Researcher: How can a nanobody cover exposed aromatic and methionine side chains while satisfying the polar loops beside them? That is the problem at this site on a velvet domain-containing protein from Stachybotrys.

Target: MPSASIVRQPPHRAPLNAPMSPQPSVELRVRNSQANAYYFCMAVLVDVHGQVIDKGLAGDNMPGGVAGRRSGNRTPITFEFVDLEVGVVCHCAIRIDIYLMDQTGSNLVAQVTTRDIEVCNN

Starting nanobody: QVQLQESGGGLVQPGGSLRLSCAASGDTSNVFYMGWYRQAPGHQRELVAVKDSGPREHYTESVKGRFTISRDNARKMVYLQMNSLKPEDTAVYYCNAQALGLLATHPEIYNYWGQGTQVTVSS

Modelled complex:
Amino acid sequence: MPSASIVRQPPHRAPLNAPMSPQPSVELRVRNSQANAYYFCMAVLVDVHGQVIDKGLAGDNMPGGVAGRRSGNRTPITFEFVDLEVGVVCHCAIRIDIYLMDQTGSNLVAQVTTRDIEVCNN
Amino acid sequence: QVQLQESGGGLVQPGGSLRLSCAASGDTSNVFYMGWYRQAPGHQRELVAVKDSGPREHYTESVKGRFTISRDNARKMVYLQMNSLKPEDTAVYYCNAQALGLLATHPEIYNYWGQGTQVTVSS
């Protein structure tokens, strides 16, 4: 069973319409035999009730996974964001949905949400 | 709600080339990946290549360096250029489109498939 975690949280406070620092990073740990499969993710902005804030994120919100060094019977697949911005003043979080492409197409395999972010006009 | 029509399959000698085309129609607004799968007789369907609407592409290991996927978003087309073809590439090739519901608290994936086009690599 794959497991996902946030390995780098976004800041507690982020600027409006400018890249946040740090950018989030997510890890999915998979069995070594599944490490060559294609994984990608999608980041969306969610409010305090978990509802998607449509068009609230800018930047590359769909990175592909990069396999790292295996550890025991598992391999970390890392998803790095580089230029995410929040385009609305909000109290929110980023939900990251992780997909595996297999013979049936794409399937959701994990879902994680960052800590809360306060986005303010500076 | 997405229809896919493949073309470009055929018979080719080892070392030859083919270009597959796939035209999408219908509601493509939430299609984020398009790509190609293949299925040889007696085998499971396997991923060959996928392309997002931007710069990302991915290939299965056995076709890297030989196949190139490209996508024309304005014409709703995806292409697979297949060079240095081998008998092992013989299969029915299926176009695939993947769409996502962005407002759902439980995301749903919709997979759409074409009817397939035969590629045969033989002397």

Modeller: All structures here are modelled, so every effect on binding is a prediction, not a measurement. Numbering is sequential along each chain, without an antibody scheme. Each step modifies the reference, the best design so far.

Researcher: In the binder's CDR3, Gln98 touches target Gly105 and hydrogen-bonds to Ser106, while Leu100 rests on target Met42. Suppose we introduce Q98I and L100V. What happens to binding?

Modeller: It likely improves, and this becomes the reference. Ile98 lies against target Ser106 without hydrogen bonds, and Val100 keeps Met42. Binder Tyr37 and Trp113 now reach target Gly105, so tighter packing may compensate.

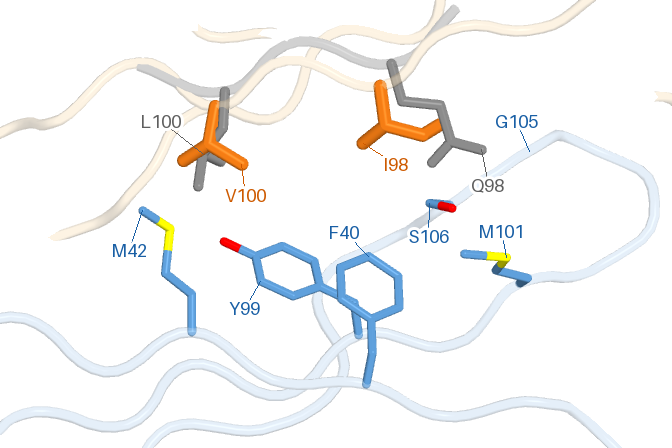
Q98I and L100V near target Met42 and Ser106, with old side chains gray, new ones orange and target residues blue. Throughout, dashed lines are the polar contacts of just the one model drawn; the text counts only contacts that most of the models share.

Researcher: Binder Gly101 has no steady contact, and Ile109 touches target Tyr99 and Ser106. With G101R and I109W, is binding more or less avid?

Modeller: More avid, by prediction, so both carry forward. Trp109 spans target Tyr99, Asn107 and Leu108 and hydrogen-bonds to Asn107. Arg101 finds no lasting partner, so I suspect the broad indole ring, though neither substitution is isolated.

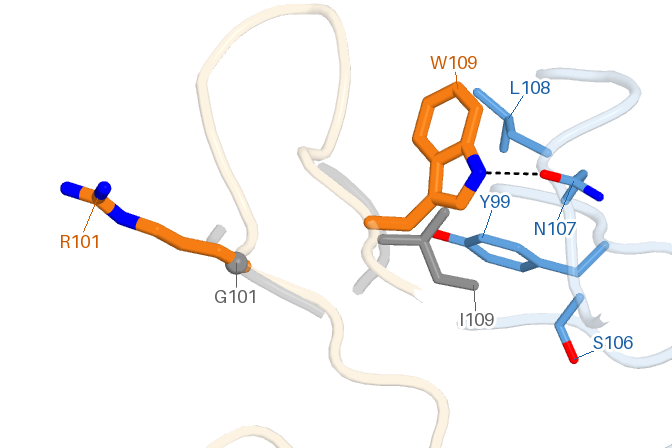
I109W and G101R, with target Tyr99, Asn107 and Leu108.

Researcher: Next come Y33V, A104E and N111L. In CDR1, Tyr33 hydrogen-bonds to target Tyr38 and touches Phe40 and Met101. Binder Ala104 meets target Gln51, and Asn111 bonds to the target's Ser106 backbone. True or false: this variant binds less tightly.

Modeller: True, far less in the model, and the pose shifts. Val33 retains only target Tyr38, Glu104 grazes Val52 and Asp54, and Leu111 loses the backbone bond. Lost aromatic packing and polar anchoring could both contribute.

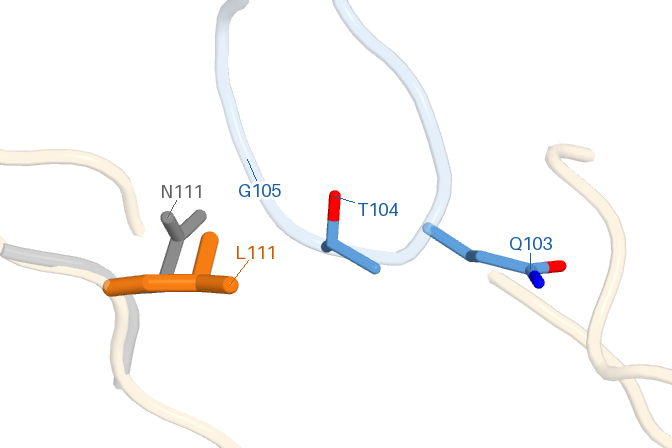
N111L near target Thr104 and Gly105, with the old binder laid onto the new pose.

Researcher: Ser53 in CDR2 has no steady contact, while binder Asn111 touches target Gly105 besides making that bond. With S53V and N111T, does binding suffer?

Modeller: Yes, it is predicted to suffer badly. Val53 engages nothing, and Thr111 keeps target Gly105 but loses the bond, perhaps being too short. Binder Phe32 also leaves target Phe40 and Met42.

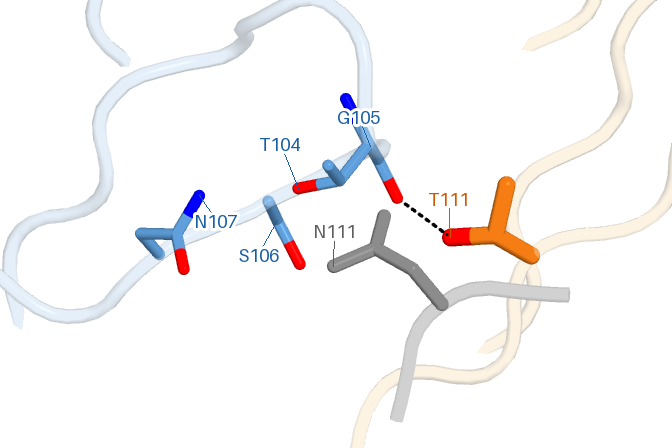
N111T beside target Gly105 and Ser106.

Researcher: Binder Leu103 bonds through its backbone to target Arg95, His106 hydrogen-bonds to target Gln111, and Pro107 sits against target Asp97 and Leu108. What would L103D, H106K and P107Y do?

Modeller: Binding would probably weaken sharply, with a shifted pose. Asp103 and Lys106 hold no steady contacts, while Tyr107 moves to target Met42, Val44, Val52 and Asp54. Proline's rigidity may help position this loop.

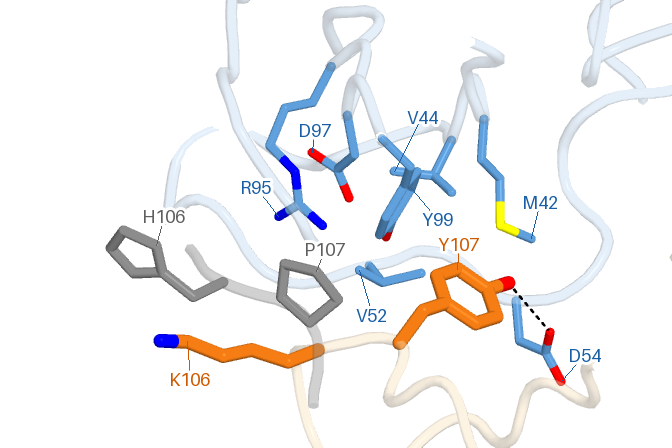
P107Y and H106K, with target Met42, Val44, Val52, Asp54 and Asp97.

Researcher: Binder Phe32 covers target Phe40, Met42 and Met62; Val50 touches target Tyr38 and Met101; and Thr105 bonds through its backbone to target Gln111. Is the F32M, V50W, T105Y variant more or less avid?

Modeller: Much less avid, the model suggests. Met32 loses target Phe40, while Trp50 and Tyr105 keep their predecessors' partners. Binder Tyr33 loses target Tyr38 and Met101, possibly crowded out by Trp50.

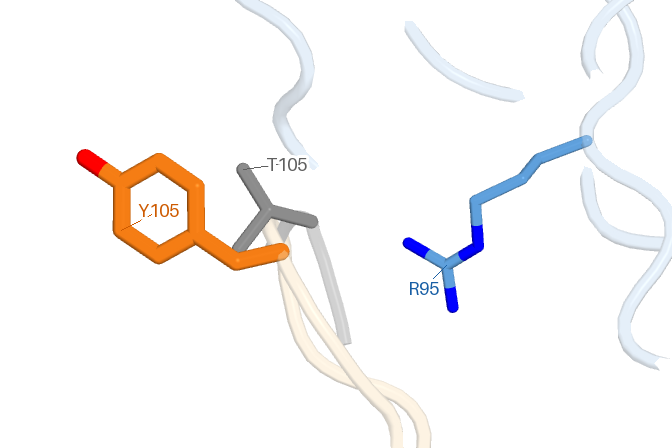
T105Y near target Arg95.

Researcher: Take F32Q, at that same hydrophobic patch, with I98Q, where isoleucine touches target Ser106. True or false: binding is less tight.

Modeller: True, with a large predicted loss. Gln32 keeps both target methionines but not Phe40. Gln98 restores the hydrogen bonds to target Ser106, yet these may not repay the cost of burying polar amides.

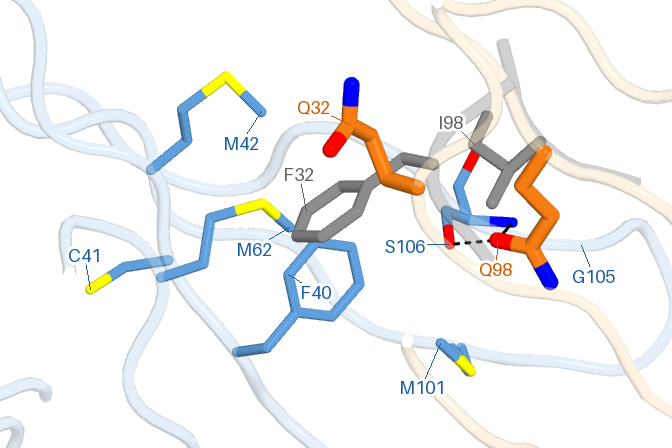
F32Q and I98Q, with target Phe40, Met42, Met62 and Ser106.

Researcher: If I98Q, again beside target Ser106, is paired with S53V at the non-contacting serine, does binding suffer?

Modeller: Yes, heavily in the prediction. Gln98 bonds to target Ser106 again, Val53 has no partner, and binder Phe32 loses target Phe40 and Met42. Both variants containing S53V show that loss, hinting at an indirect effect.

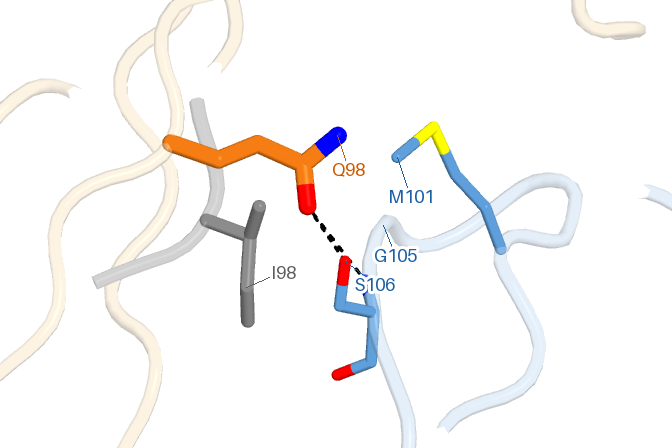
I98Q beside target Met101, Gly105 and Ser106.

Researcher: Binder Val50 rests on target Tyr38 and Met101, and Ala104 on target Gln51. Suppose we make V50W and A104L?

Modeller: Expect much weaker binding. Trp50 keeps both partners, and Leu104 trades target Gln51 for a backbone bond to Arg95. Binder Tyr33 again loses target Tyr38, strengthening the suspicion that tryptophan is too bulky here.

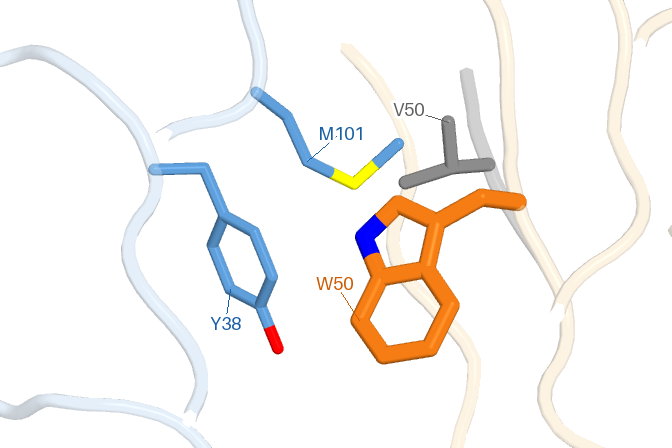
V50W beside target Tyr38 and Met101.

Researcher: His58 in CDR2 leans on target Tyr38, and binder His106 bonds to target Gln111. Do H58F and H106T raise or lower affinity?

Modeller: They lower predicted affinity greatly, and the pose moves. Phe58 touches target Ala37 and Tyr38, but Thr106 merely brushes Arg95 and Asp97. Losing the histidine's hold may unsettle CDR3.

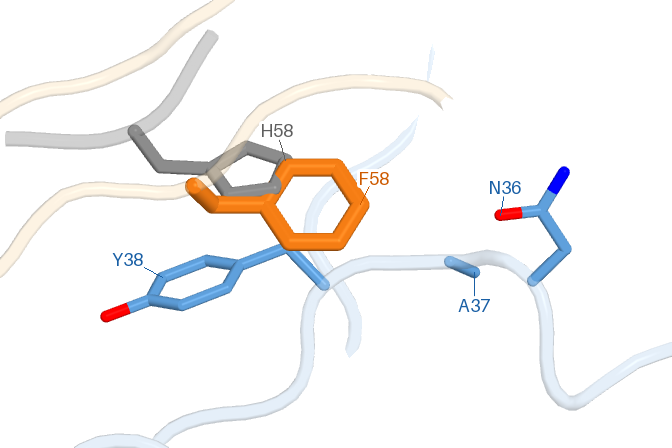
H58F beside target Ala37 and Tyr38.

Researcher: Now I98W, L102A and T105G. Binder Ile98 touches target Ser106, Leu102 covers target Met42 and Val44, and Thr105 has its backbone bond to target Gln111. True or false: binding is less tight.

Modeller: False; it is predicted to be tighter, making this the reference. Trp98 packs against target Phe40, Tyr99 and Ser106 and bonds to the Ser106 backbone. Ala102 keeps Val44, and Gly105 keeps its bond. The indole plausibly combines hydrophobic coverage with hydrogen bonding, although the smaller residues may also help the loop settle.

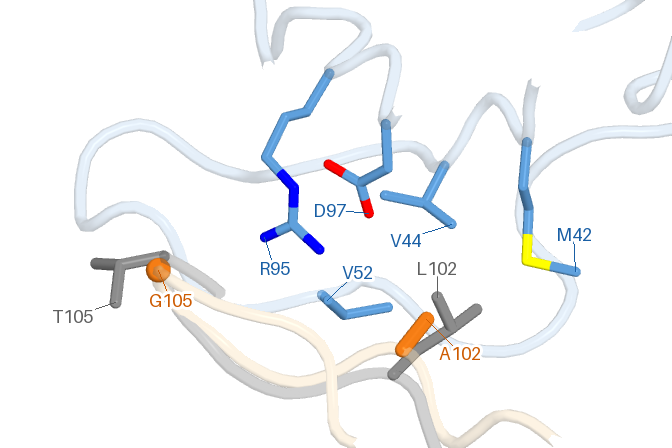
L102A and T105G, with target Met42, Val44 and Arg95.

Researcher: Binder Arg56 forms a salt bridge with target Asp60 and bonds to the Met62 backbone. Trp98 holds the aromatic patch just described. With R56M and W98I, does binding suffer?

Modeller: Yes, the prediction is far worse, and no reliable pose emerges to read contacts from. Isoleucine served at 98 in earlier references, so I suspect the lost charge, without being able to separate the two.

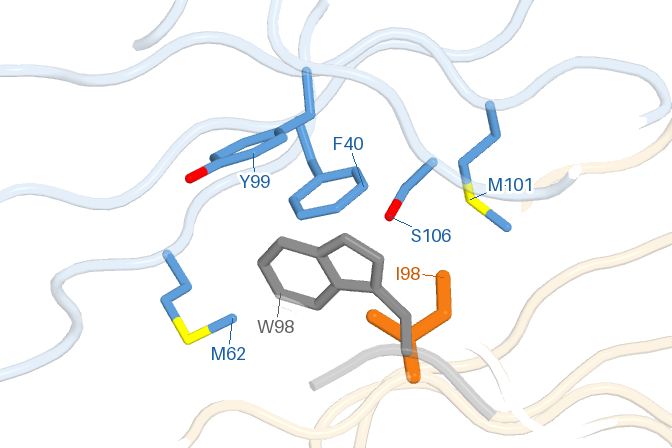
W98I near target Phe40, Tyr99 and Ser106.

Researcher: Suppose that salt-bridging arginine takes R56K, alongside N96S and P107R. Binder Asn96 only grazes target Gly105, and Pro107 touches target Asp97 and Leu108.

Modeller: Binding probably falls steeply. Lys56 preserves both interactions, and Ser96 has no steady contact. Arg107 abandons proline's partners for a salt bridge with target Asp54. As with Tyr107, reaching that aspartate may not make up for losing the proline.

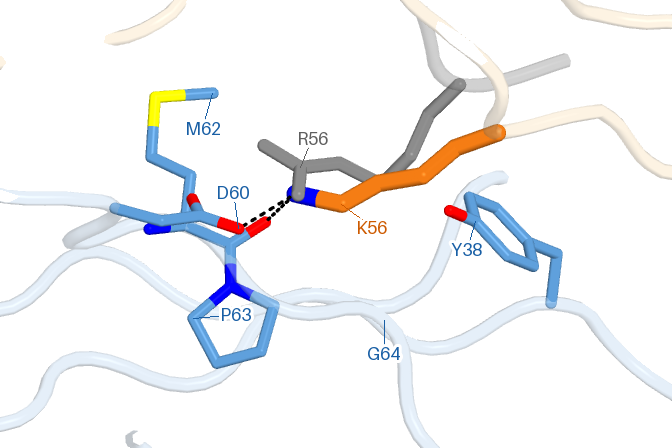
R56K beside target Asp60 and Met62.

Researcher: Binder His58 touches target Tyr38, Trp98 bonds to the target's Ser106 backbone, and Gly105 to target Gln111. Is H58L, W98Y, G105A more or less avid?

Modeller: Far less avid, as modelled. Tyr98 keeps tryptophan's packing partners but lacks its hydrogen bond. Leu58 disengages, and Ala105 only skims target Arg95 and Gln111. An aromatic ring at 98 may be insufficient, but the losses are entangled.

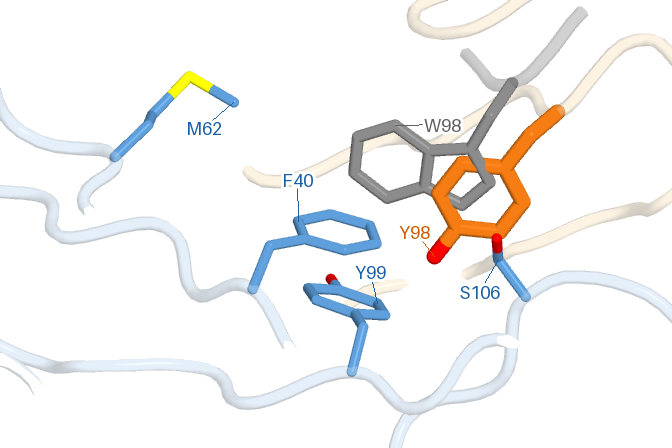
W98Y near target Phe40, Tyr99 and Ser106.

Researcher: Binder Trp98 and Trp109 both touch target Tyr99, bonding to Ser106 and Asn107 respectively. True or false: W98Q with W109I binds less tightly.

Modeller: True, by a wide computed margin. Gln98 bonds to target Ser106 but leaves Phe40 and Tyr99. Ile109 still packs but loses the Asn107 bond. Each probably does only part of an indole's job.

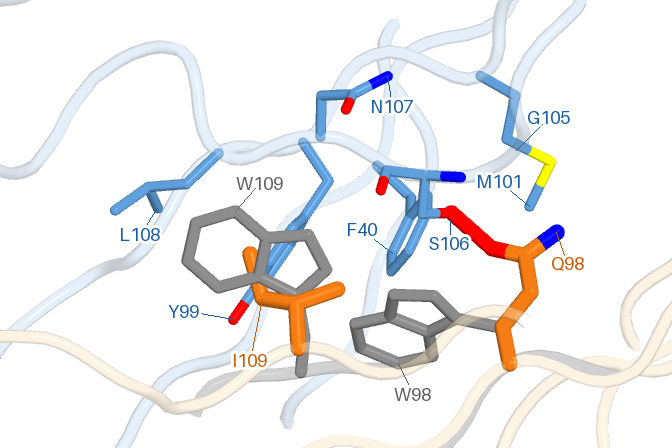
W109I and W98Q, with target Phe40, Tyr99, Ser106 and Asn107.

Researcher: Binder His58 meets target Tyr38, Ala102 meets target Val44, and Asn111 bonds to the target's Ser106 backbone. With H58L, A102F and N111Q, does binding suffer?

Modeller: Yes, severely in the prediction, and the pose changes. Leu58 keeps target Tyr38, Phe102 switches to Met42, and Gln111 barely reaches Gly105. Every replacement for binder Asn111 loses the backbone bond, suggesting that both length and chemistry matter.

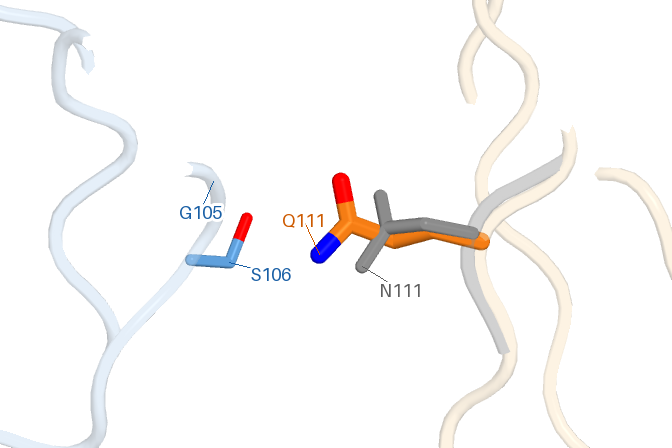
N111Q near target Gly105 and Ser106, with the old binder laid onto the new pose.

Researcher: Which design ranks best overall?

Modeller: The reference from step 11, carrying Q98W, L100V, G101R, L102A, T105G and I109W. Its modelled interface is confident, and it is predicted to bind far better than the start.

Final nanobody: QVQLQESGGGLVQPGGSLRLSCAASGDTSNVFYMGWYRQAPGHQRELVAVKDSGPREHYTESVKGRFTISRDNARKMVYLQMNSLKPEDTAVYYCNAWAVRALAGHPEWYNYWGQGTQVTVSS

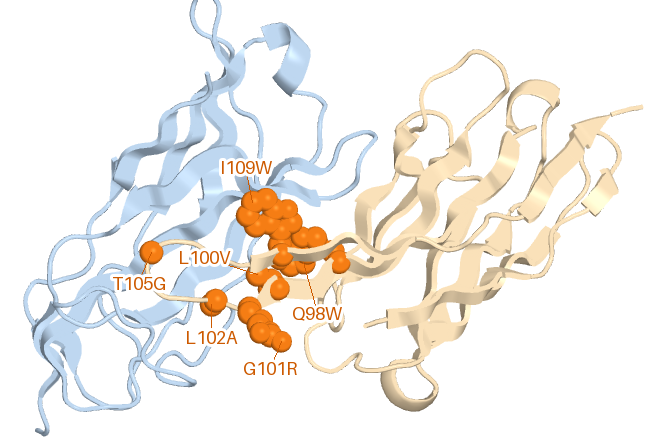
The final complex, with the target pale blue, the binder pale orange and side chains that differ from the start as orange spheres.

Researcher: What does this target want from a binder?

Modeller: The predictions favor tryptophans at binder 98 and 109, covering target Phe40, Tyr99 and Leu108 while hydrogen-bonding to Ser106 and Asn107. They favor binder Phe32 over the target's methionines, and Tyr33 against target Tyr38 with a compact Val50 nearby. Binder Arg56 pairs with target Asp60, and Asn111 with the target's Ser106 backbone. CDR3 fares best with small residues at 100, 102, 104 and 105, plus His106 and Pro107.

The predictions disfavor bulk at binder 50, valine at 53, glutamine at 98, and replacing His58, Pro107 or Asn111. Since substitutions always come in groups, these preferences for individual positions remain inferences.